Target, a lipocalin from Rhipicephalus (the sequence may be one domain of it): MHHCLTAVLLLVGCAFAQVAESNQLFDALNTNETIWVLRRSFERNTTCVSNKMVFLNKTDYQFNHTFINGTSWQLQNLYARLGVNGSKPYMNVSSQQGTTGIKYTLEFWNDTVKCGVLSFWMQAQNKCEMHAWESHINTTSTECEKKYNETCKGQSYAVYSSSCMKDAEKSN
Starting design, a 75-residue minibinder and the first reference: QYKNVNGNEPTMEELIKLADLEEEIKELEEEAGGEFAEELKELKEEIEKVYKGEKKDIEKIKKKLKKLKRKRRRR

Here is the predicted structure of the unmutated complex.
Amino acid sequence: MHHCLTAVLLLVGCAFAQVAESNQLFDALNTNETIWVLRRSFERNTTCVSNKMVFLNKTDYQFNHTFINGTSWQLQNLYARLGVNGSKPYMNVSSQQGTTGIKYTLEFWNDTVKCGVLSFWMQAQNKCEMHAWESHINTTSTECEKKYNETCKGQSYAVYSSSCMKDAEKSN
Amino acid sequence: QYKNVNGNEPTMEELIKLADLEEEIKELEEEAGGEFAEELKELKEEIEKVYKGEKKDIEKIKKKLKKLKRKRRRR
Repeated sequence: MHHCLTAVLLLVGCAFAQVAESNQLFDALNTNETIWVLRRSFERNTTCVSNKMVFLNKTDYQFNHTFINGTSWQLQNLYARLGVNGSKPYMNVSSQQGTTGIKYTLEFWNDTVKCGVLSFWMQAQNKCEMHAWESHINTTSTECEKKYNETCKGQSYAVYSSSCMKDAEKSN
Repeated sequence: QYKNVNGNEPTMEELIKLADLEEEIKELEEEAGGEFAEELKELKEEIEKVYKGEKKDIEKIKKKLKKLKRKRRRR
């Protein structure tokens, strides 16, 4: 979304002083809150999947990826290189700087309700996830649900449940 | 209750490593012009087993691929 400076709007409009286009993925990641994966378009045994920022700037994201695999919590420190291709921001998620990893594309983000849809290719299939900030996990908007259904083929599998927060607090 | 302490399904870090290996295999296939076709087919099959949780040792696959790259350089 472009913002016009107030003084420019009063005179002529937006054309004279455009702020650099914001990266919606940067905005989606720019929180100290835990970001939960609510749903996947594909089935995996991992549940209670979340990401927590360690470092973020306009091009680089380092995060703690936490999940239950079977009966135990696991944590992996991961890295992502942010970019924009046309109108869609993306991140190349890797285990260390300098490798390509898996490209996640932001398909939709609603900054009011703090939820979005990401897609990626793996094993020759398009796969999707719905993510939300922790403070908004119980307020999934109709728009996010609609965008998820439009973007993601296949079934919807829940990844988050209310027990995830109880278990995470106990492990600390 | 039974639990799988070893975990059969790859983690996110393992999925990332598999994606990188698949890209390396694709690059070698393009550069080698068919020279290592059977060996690369076997590595792709091993990677599929890792995706399915039937195989766990990604480092063994990496070592095999590294050997093929060395072999190509020495020809």
The structures and the binding outcomes on this page were all computed, and nothing here was measured in a laboratory.

The first candidate carried serine in place of Thr11, in the loop leading into the binder's second helix. Its predicted affinity was far lower than the starting design's, so the reference did not change. In the reference, Thr11 lay against the target's Phe67 and hydrogen-bonded to its Gln76. With serine, the model no longer placed the binder with confidence, so the new contacts could not be read. Serine keeps the hydroxyl but lacks threonine's methyl group, so lost contact with Phe67 may have been part of the cause.

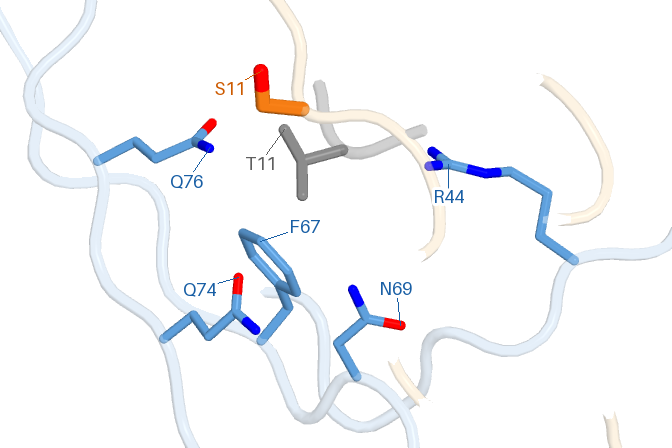
Serine in place of Thr11, with the old side chain in gray, the new one in orange and the target's Arg44, Phe67, Asn69, Gln74 and Gln76 in blue. Here and below, any dashes link polar atoms that lie close in one sampled model; the text counts only contacts that most of the models share.

Next came lysine in place of Glu13, near the start of the second helix. This candidate was predicted to bind better, and it became the reference. Glu13 had touched the target's Ser95, while its backbone hydrogen-bonded to Gln76. Lys13 kept both contacts and also lay against Gln76 and Leu78. The longer, partly greasy lysine chain probably suited this mixed surface better. The gain came even though the binder's Asp20 lost its hydrogen bond to the backbone of the target's Gly101.

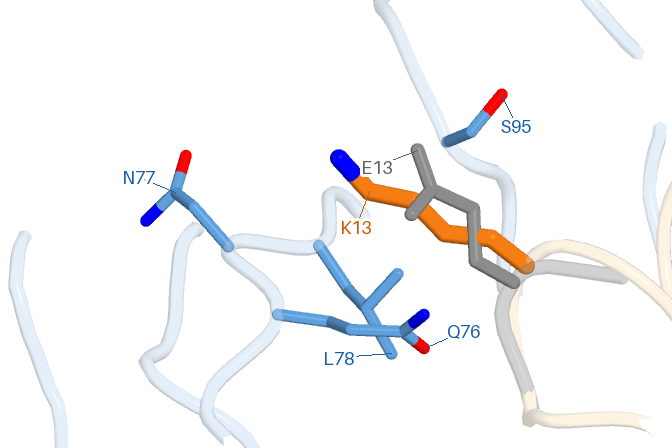
Lysine in place of Glu13, shown with the target's Gln76, Asn77, Leu78 and Ser95.

Two edits were then made together: aspartate in place of Glu9, in the loop before the second helix, and arginine in place of Glu23, further along that helix. Predicted affinity was higher again, and both edits were carried forward in a new reference. Asp9 kept the hydrogen bond to the backbone of the target's Asn45 but gave up Glu9's contact with Arg44. Glu23 had made no steady contact, whereas Arg23 reached Thr100 and hydrogen-bonded to the backbone of Gly101. Asp20 also regained its own bond to Gly101. The new contacts at position 23 may account for the gain, but the edits were not tested apart.

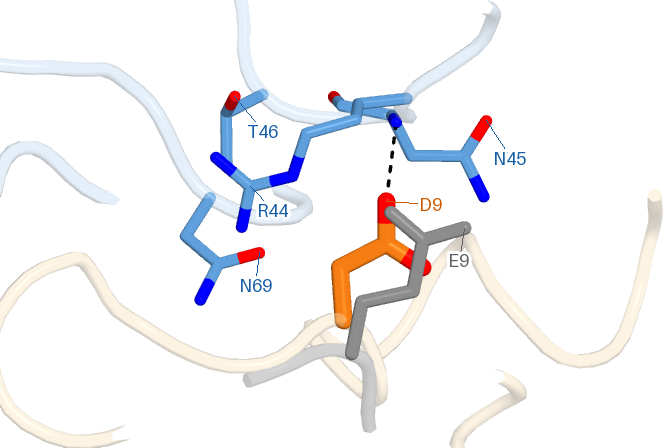
Aspartate in place of Glu9, shown with the target's Arg44, Asn45, Thr46 and Asn69.

Another pair followed: threonine in place of Val5, in the first helix, and tyrosine in place of Met12, at the start of the second. The candidate was predicted to bind far worse, and the reference stayed as it was. The contacts do not show why. Thr5 touched the target's Asn45 more firmly than Val5 had. Tyr12 kept Met12's contacts with His65, Leu78 and Tyr104 and its backbone hydrogen bond to Gln76, then added Val93, Ile102 and a hydrogen bond to Tyr104. Which edit did the harm is also unknown.

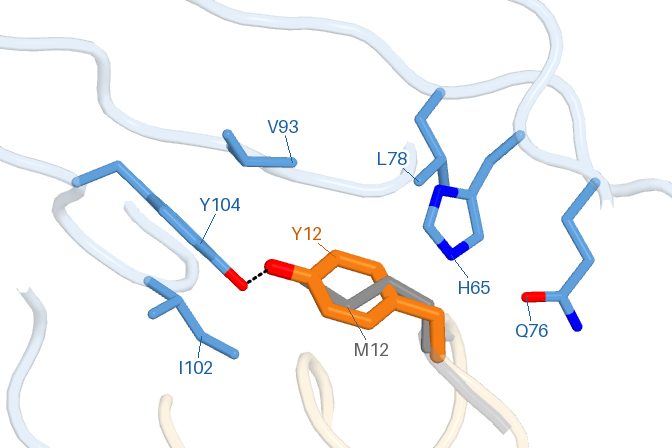
Tyrosine in place of Met12, shown with the target's His65, Gln76, Leu78, Val93, Ile102 and Tyr104.

Methionine in place of Ile16 and glutamine in place of Asp20, both on the second helix, were tried together. Predicted affinity was lower, so neither was kept. Met16 still covered the target's Val93, Ser94 and Ile102 and spread onto Leu78 and Ser95. Gln20, however, lost Asp20's hydrogen bond to the backbone of Gly101 and only brushed Thr100. Nearby, the binder's Ala19 and Arg23 lost their contacts with Ile102 and Thr100. Those losses may have outweighed the extra reach of Met16, though the two edits cannot be separated.

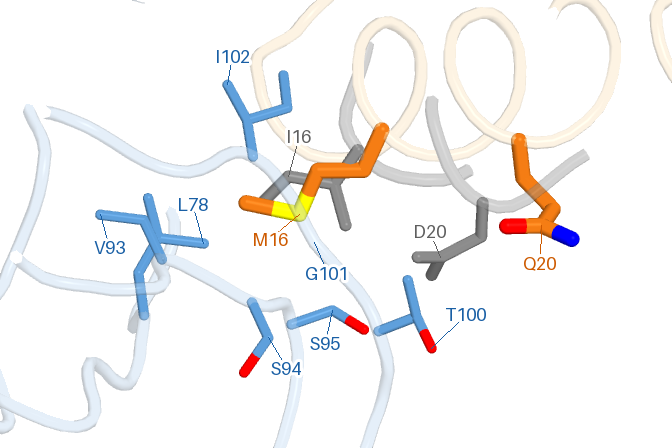
Methionine in place of Ile16 and glutamine in place of Asp20, shown with the target's Leu78, Val93, Ser94, Ser95, Thr100, Gly101 and Ile102.

The next candidate had a single edit, isoleucine in place of Leu15 on the second helix. It was predicted to bind worse, and leucine was retained. Leu15 had rested on the target's Met122; Ile15 made only weak contact with Met122, Arg44 and Ile102. Leucine and isoleucine are equally large and equally greasy, so the difference probably lay in shape, with isoleucine's branch sitting closer to the backbone.

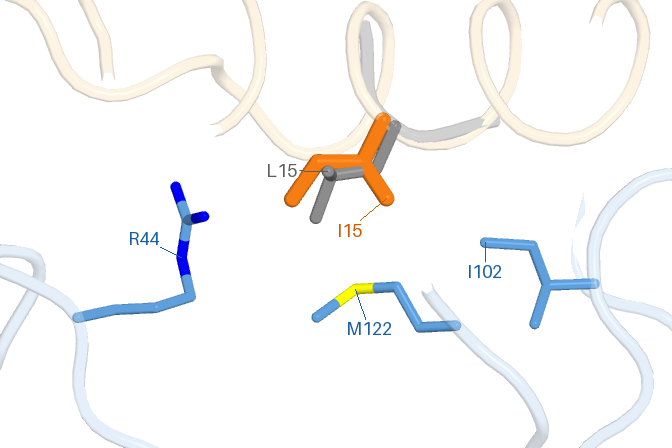
Isoleucine in place of Leu15, shown with the target's Arg44, Ile102 and Met122.

With phenylalanine in place of Ala19, also on the second helix, predicted affinity fell, and the reference held. Ala19 had touched the target's Ile102. Phe19 touched both Ile102 and Gly101, but two hydrogen bonds disappeared elsewhere: Asp20's to the backbone of Gly101 and the one between the binder's Glu48 and the target's Gln123. The large ring may have been too bulky for a place where alanine fit without disturbing its neighbors.

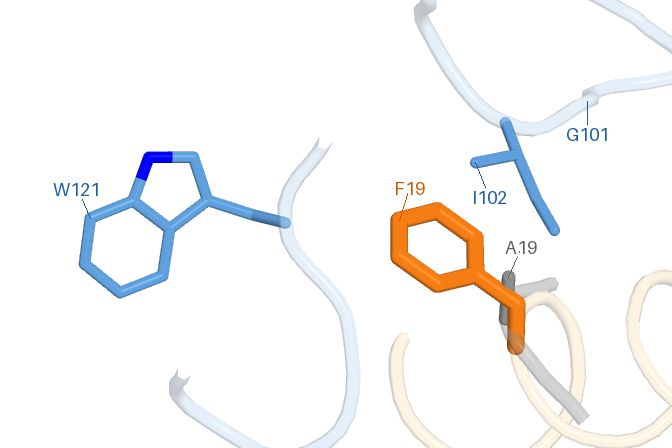
Phenylalanine in place of Ala19, shown with the target's Gly101, Ile102 and Trp121.

Glutamine in place of Arg23 on the second helix was combined with lysine in place of Glu48 on the third. The result was a worse predicted binder than the reference, and both original residues stayed. Arg23's contact with the target's Thr100 and its hydrogen bond to the backbone of Gly101 vanished, as did Glu48's hydrogen bond to Gln123. Neither new side chain made a steady contact. Glutamine is shorter than arginine and uncharged, which may explain the loss at position 23, but the share of each edit is unknown.

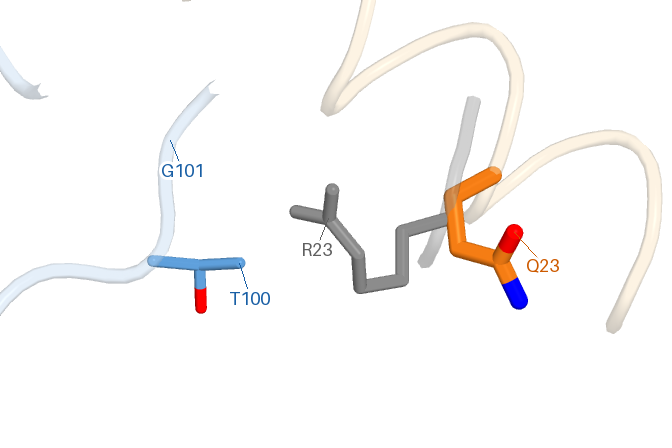
Glutamine in place of Arg23, shown with the target's Thr100 and Gly101.

Leucine in place of Asp20, on the second helix, left predicted affinity about the same, and the reference was not replaced. Asp20's hydrogen bond to the backbone of the target's Gly101 was exchanged for contact between Leu20 and Thr100, while Arg23 lost its own contact with Thr100. At the other end of the interface, the binder's Lys3, Asp9 and Thr11 gained contacts with Asn45 and Gln76. The gains and losses seem to have roughly balanced.

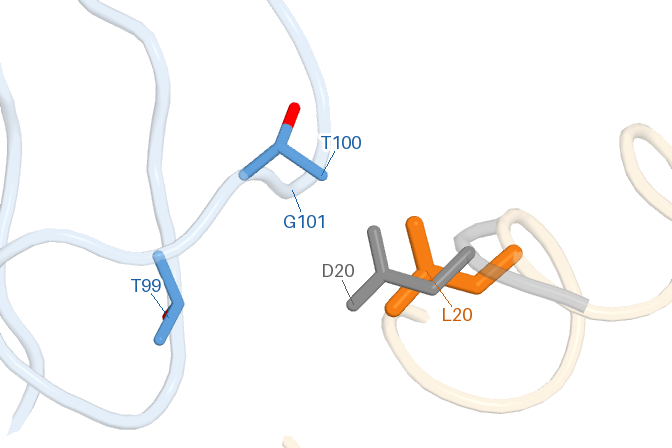
Leucine in place of Asp20, shown with the target's Thr99, Thr100 and Gly101.

Position 13 was revisited with tyrosine in place of Lys13. Predicted binding hardly moved, and lysine remained in the reference. Tyr13 preserved everything Lys13 had done: the backbone hydrogen bond to the target's Gln76 and the contacts with Gln76, Leu78 and Ser95. It added a hydrogen bond to the backbone of Asn77, while Ala19 lost its touch on Ile102. Both side chains are long and part greasy, part polar, which may be why they performed alike.

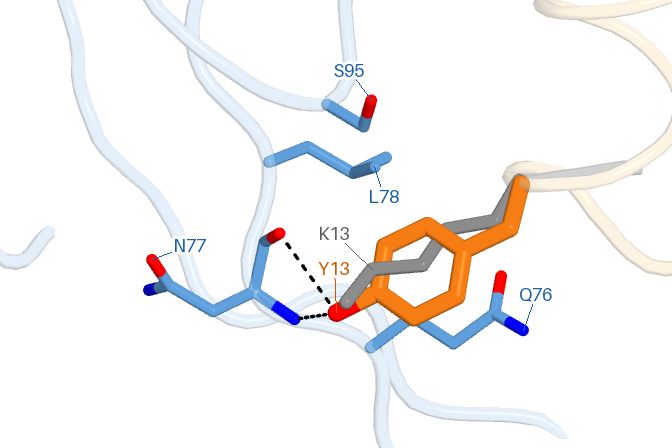
Tyrosine in place of Lys13, shown with the target's Gln76, Asn77, Leu78 and Ser95.

Asparagine in place of Lys13 was then paired with leucine in place of Glu48 on the third helix. Predicted affinity was lower, and neither edit was adopted. Asn13 kept the backbone hydrogen bond and the contact with the target's Gln76, and formed a hydrogen bond to Ser95, but it no longer reached Leu78. Leu48 only grazed Gln123, where Glu48 had hydrogen-bonded. Leucine cannot make such a bond through its side chain, and asparagine is much shorter than lysine, so either edit could have contributed.

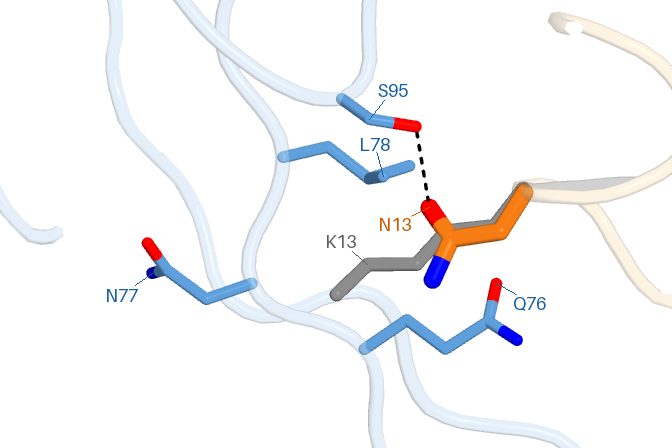
Asparagine in place of Lys13, shown with the target's Gln76, Asn77, Leu78 and Ser95.

Tyrosine in place of Ile16, in the middle of the second helix's contact face, gave a candidate predicted to bind about as well as the reference, which stayed in place. Ile16 had covered the target's Val93, Ser94 and Ile102. Tyr16 held on to these and added Leu78 and Tyr104, with a hydrogen bond to the latter. In exchange, the binder's Met12 lost its contacts with Leu78 and Tyr104 and its backbone hydrogen bond to Gln76. The larger ring seems to have taken over surface that Met12 already used, leaving little net gain.

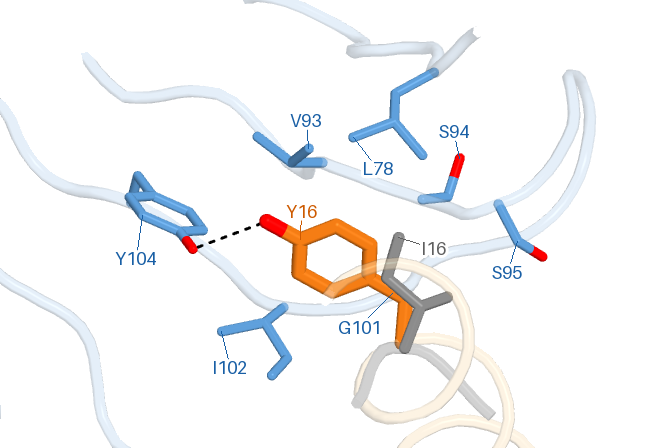
Tyrosine in place of Ile16, shown with the target's Leu78, Val93, Ser94, Ser95, Gly101, Ile102 and Tyr104.

Glutamine in place of Arg23 returned, this time with lysine in place of Tyr51 on the third helix. This candidate was predicted to bind far worse, and the reference was unchanged. As before, Gln23 made no steady contact. Tyr51 had lain against the target's Met122 and Gln123, and Lys51 kept only Gln123. A charged lysine is probably a poorer partner for greasy Met122 than an aromatic ring, though the loss of Arg23 was mixed into the same result.

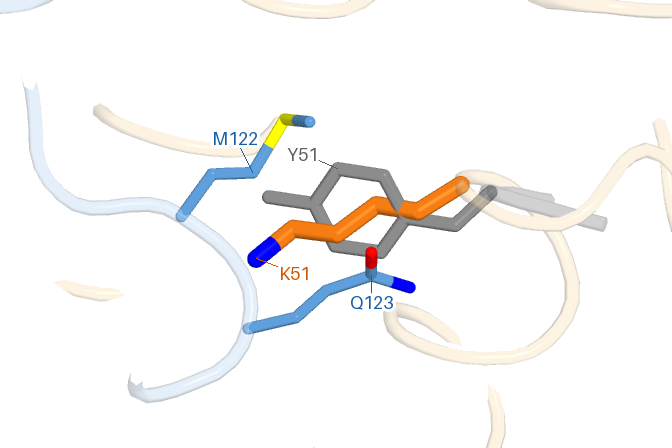
Lysine in place of Tyr51, shown with the target's Met122 and Gln123.

Serine in place of Asp9, in the loop before the second helix, made almost no difference to predicted affinity, and aspartate was kept. Ser9 still touched the target's Asn45 and hydrogen-bonded to its backbone, and its own backbone gained a hydrogen bond to Asn69. Both residues are small and polar, so a negative charge does not appear essential here.

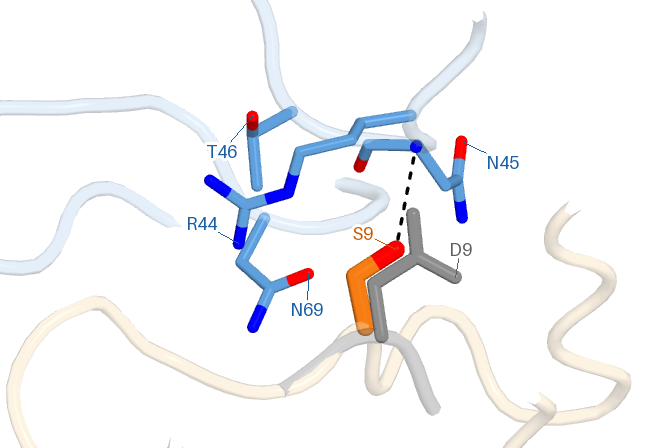
Serine in place of Asp9, shown with the target's Arg44, Asn45, Thr46 and Asn69.

The next pair was alanine in place of Lys13 and glutamate in place of Tyr51. Predicted affinity dropped, and both edits were set aside. Ala13 retained only the backbone hydrogen bond to the target's Gln76, losing the side-chain contacts with Gln76, Leu78 and Ser95. Glu51 still touched Gln123 but not Met122, and Glu48 lost its hydrogen bond to Gln123. Alanine's short side chain and glutamate's charge may both have cost contact, in proportions that cannot be told.

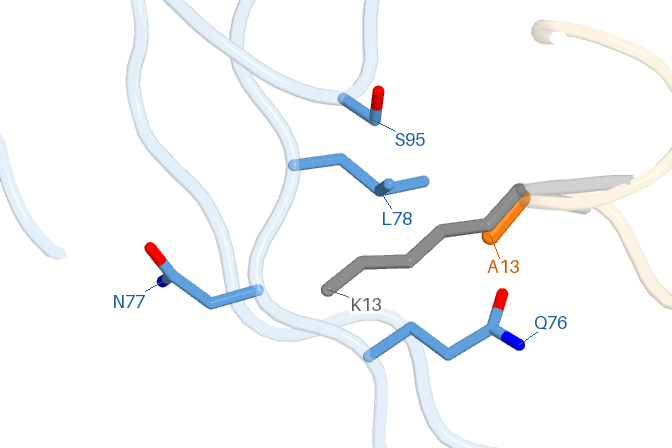
Alanine in place of Lys13, shown with the target's Gln76, Asn77, Leu78 and Ser95.

Proline in place of Thr11, alone this time, was predicted to bind worse than the reference, so threonine stayed. Thr11's firm contact with the target's Phe67 and its hydrogen bond to Gln76 gave way to faint touches on Phe67, Asn69, Gln74 and Gln76. Proline has no hydroxyl, which probably explains the missing hydrogen bond.

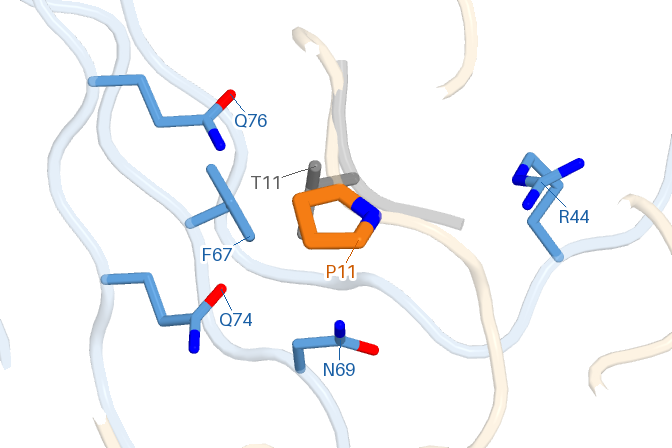
Proline in place of Thr11, shown with the target's Arg44, Phe67, Asn69, Gln74 and Gln76.

Glutamine in place of Asp9 was joined with aspartate in place of Lys13. Predicted affinity was far lower, and the reference kept its own residues. Gln9 looked sound, touching the target's Arg44 and Asn45 and hydrogen-bonding to the backbone of Asn45. Asp13 kept the backbone hydrogen bond and contact with Gln76 and gained a hydrogen bond to Ser95, but lost Leu78. The short, charged side chain may have been the weaker part, though the contacts hardly account for so large a drop.

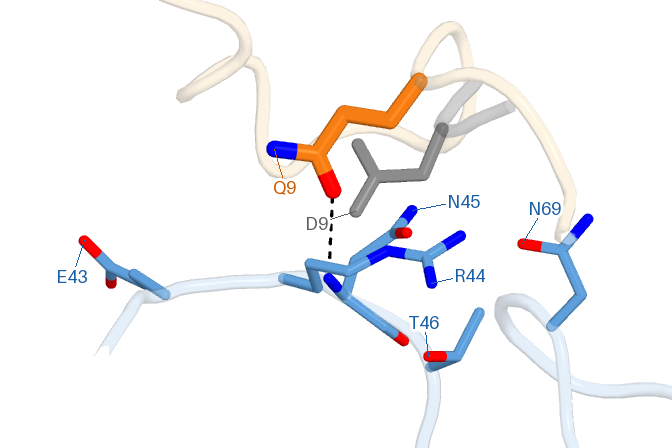
Glutamine in place of Asp9, shown with the target's Glu43, Arg44, Asn45, Thr46 and Asn69.

The best design overall was therefore the reference with Asp9, Lys13 and Arg23, predicted to bind far better than the starting design: QYKNVNGNDPTMKELIKLADLEREIKELEEEAGGEFAEELKELKEEIEKVYKGEKKDIEKIKKKLKKLKRKRRRR

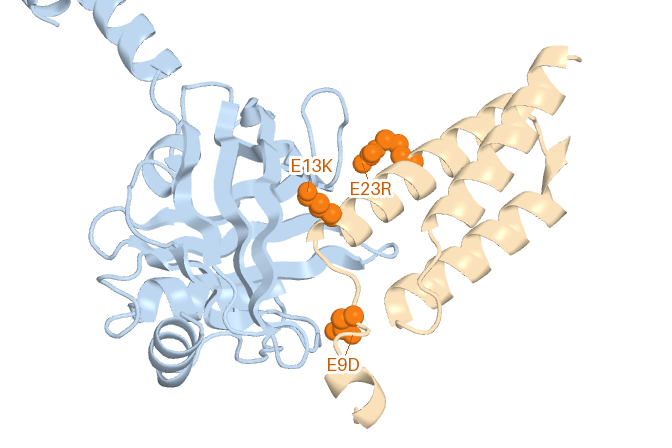
The whole complex, with the target in pale blue, the binder in pale orange and the side chains that differ from the start as orange spheres.

What this target seemed to want was a mostly greasy helix face with polar contacts around it. The predictions favored leucine at position 15, against Met122, and a small alanine at 19, beside Ile102; the single edits there both lowered predicted affinity. Position 16 needed a side chain that covered Val93, Ser94 and Ile102, and isoleucine and tyrosine served about equally. Methionine at 12 covered His65, Leu78 and Tyr104, and its one replacement came with a second edit, so the case for it is less certain.

Thr11 was the clearest polar requirement, pairing contact with Phe67 and a hydrogen bond to Gln76; neither serine nor proline replaced it. Position 13 favored a long side chain able to lie along Gln76 and Leu78, such as lysine or tyrosine. Short ones did worse there, but always alongside another edit. At position 9, aspartate or serine could serve Asn45. Asp20's bond to Gly101 looked dispensable, since leucine did about as well.

Arg23 near Thr100 and Gly101, Glu48 near Gln123, and Tyr51 against Met122 and Gln123 were also favored, more tentatively, because their replacements were never tested alone. The predictions advised against trading Tyr51 for a charged residue, crowding position 19, or counting on added contacts by themselves: several candidates gained them without any predicted benefit.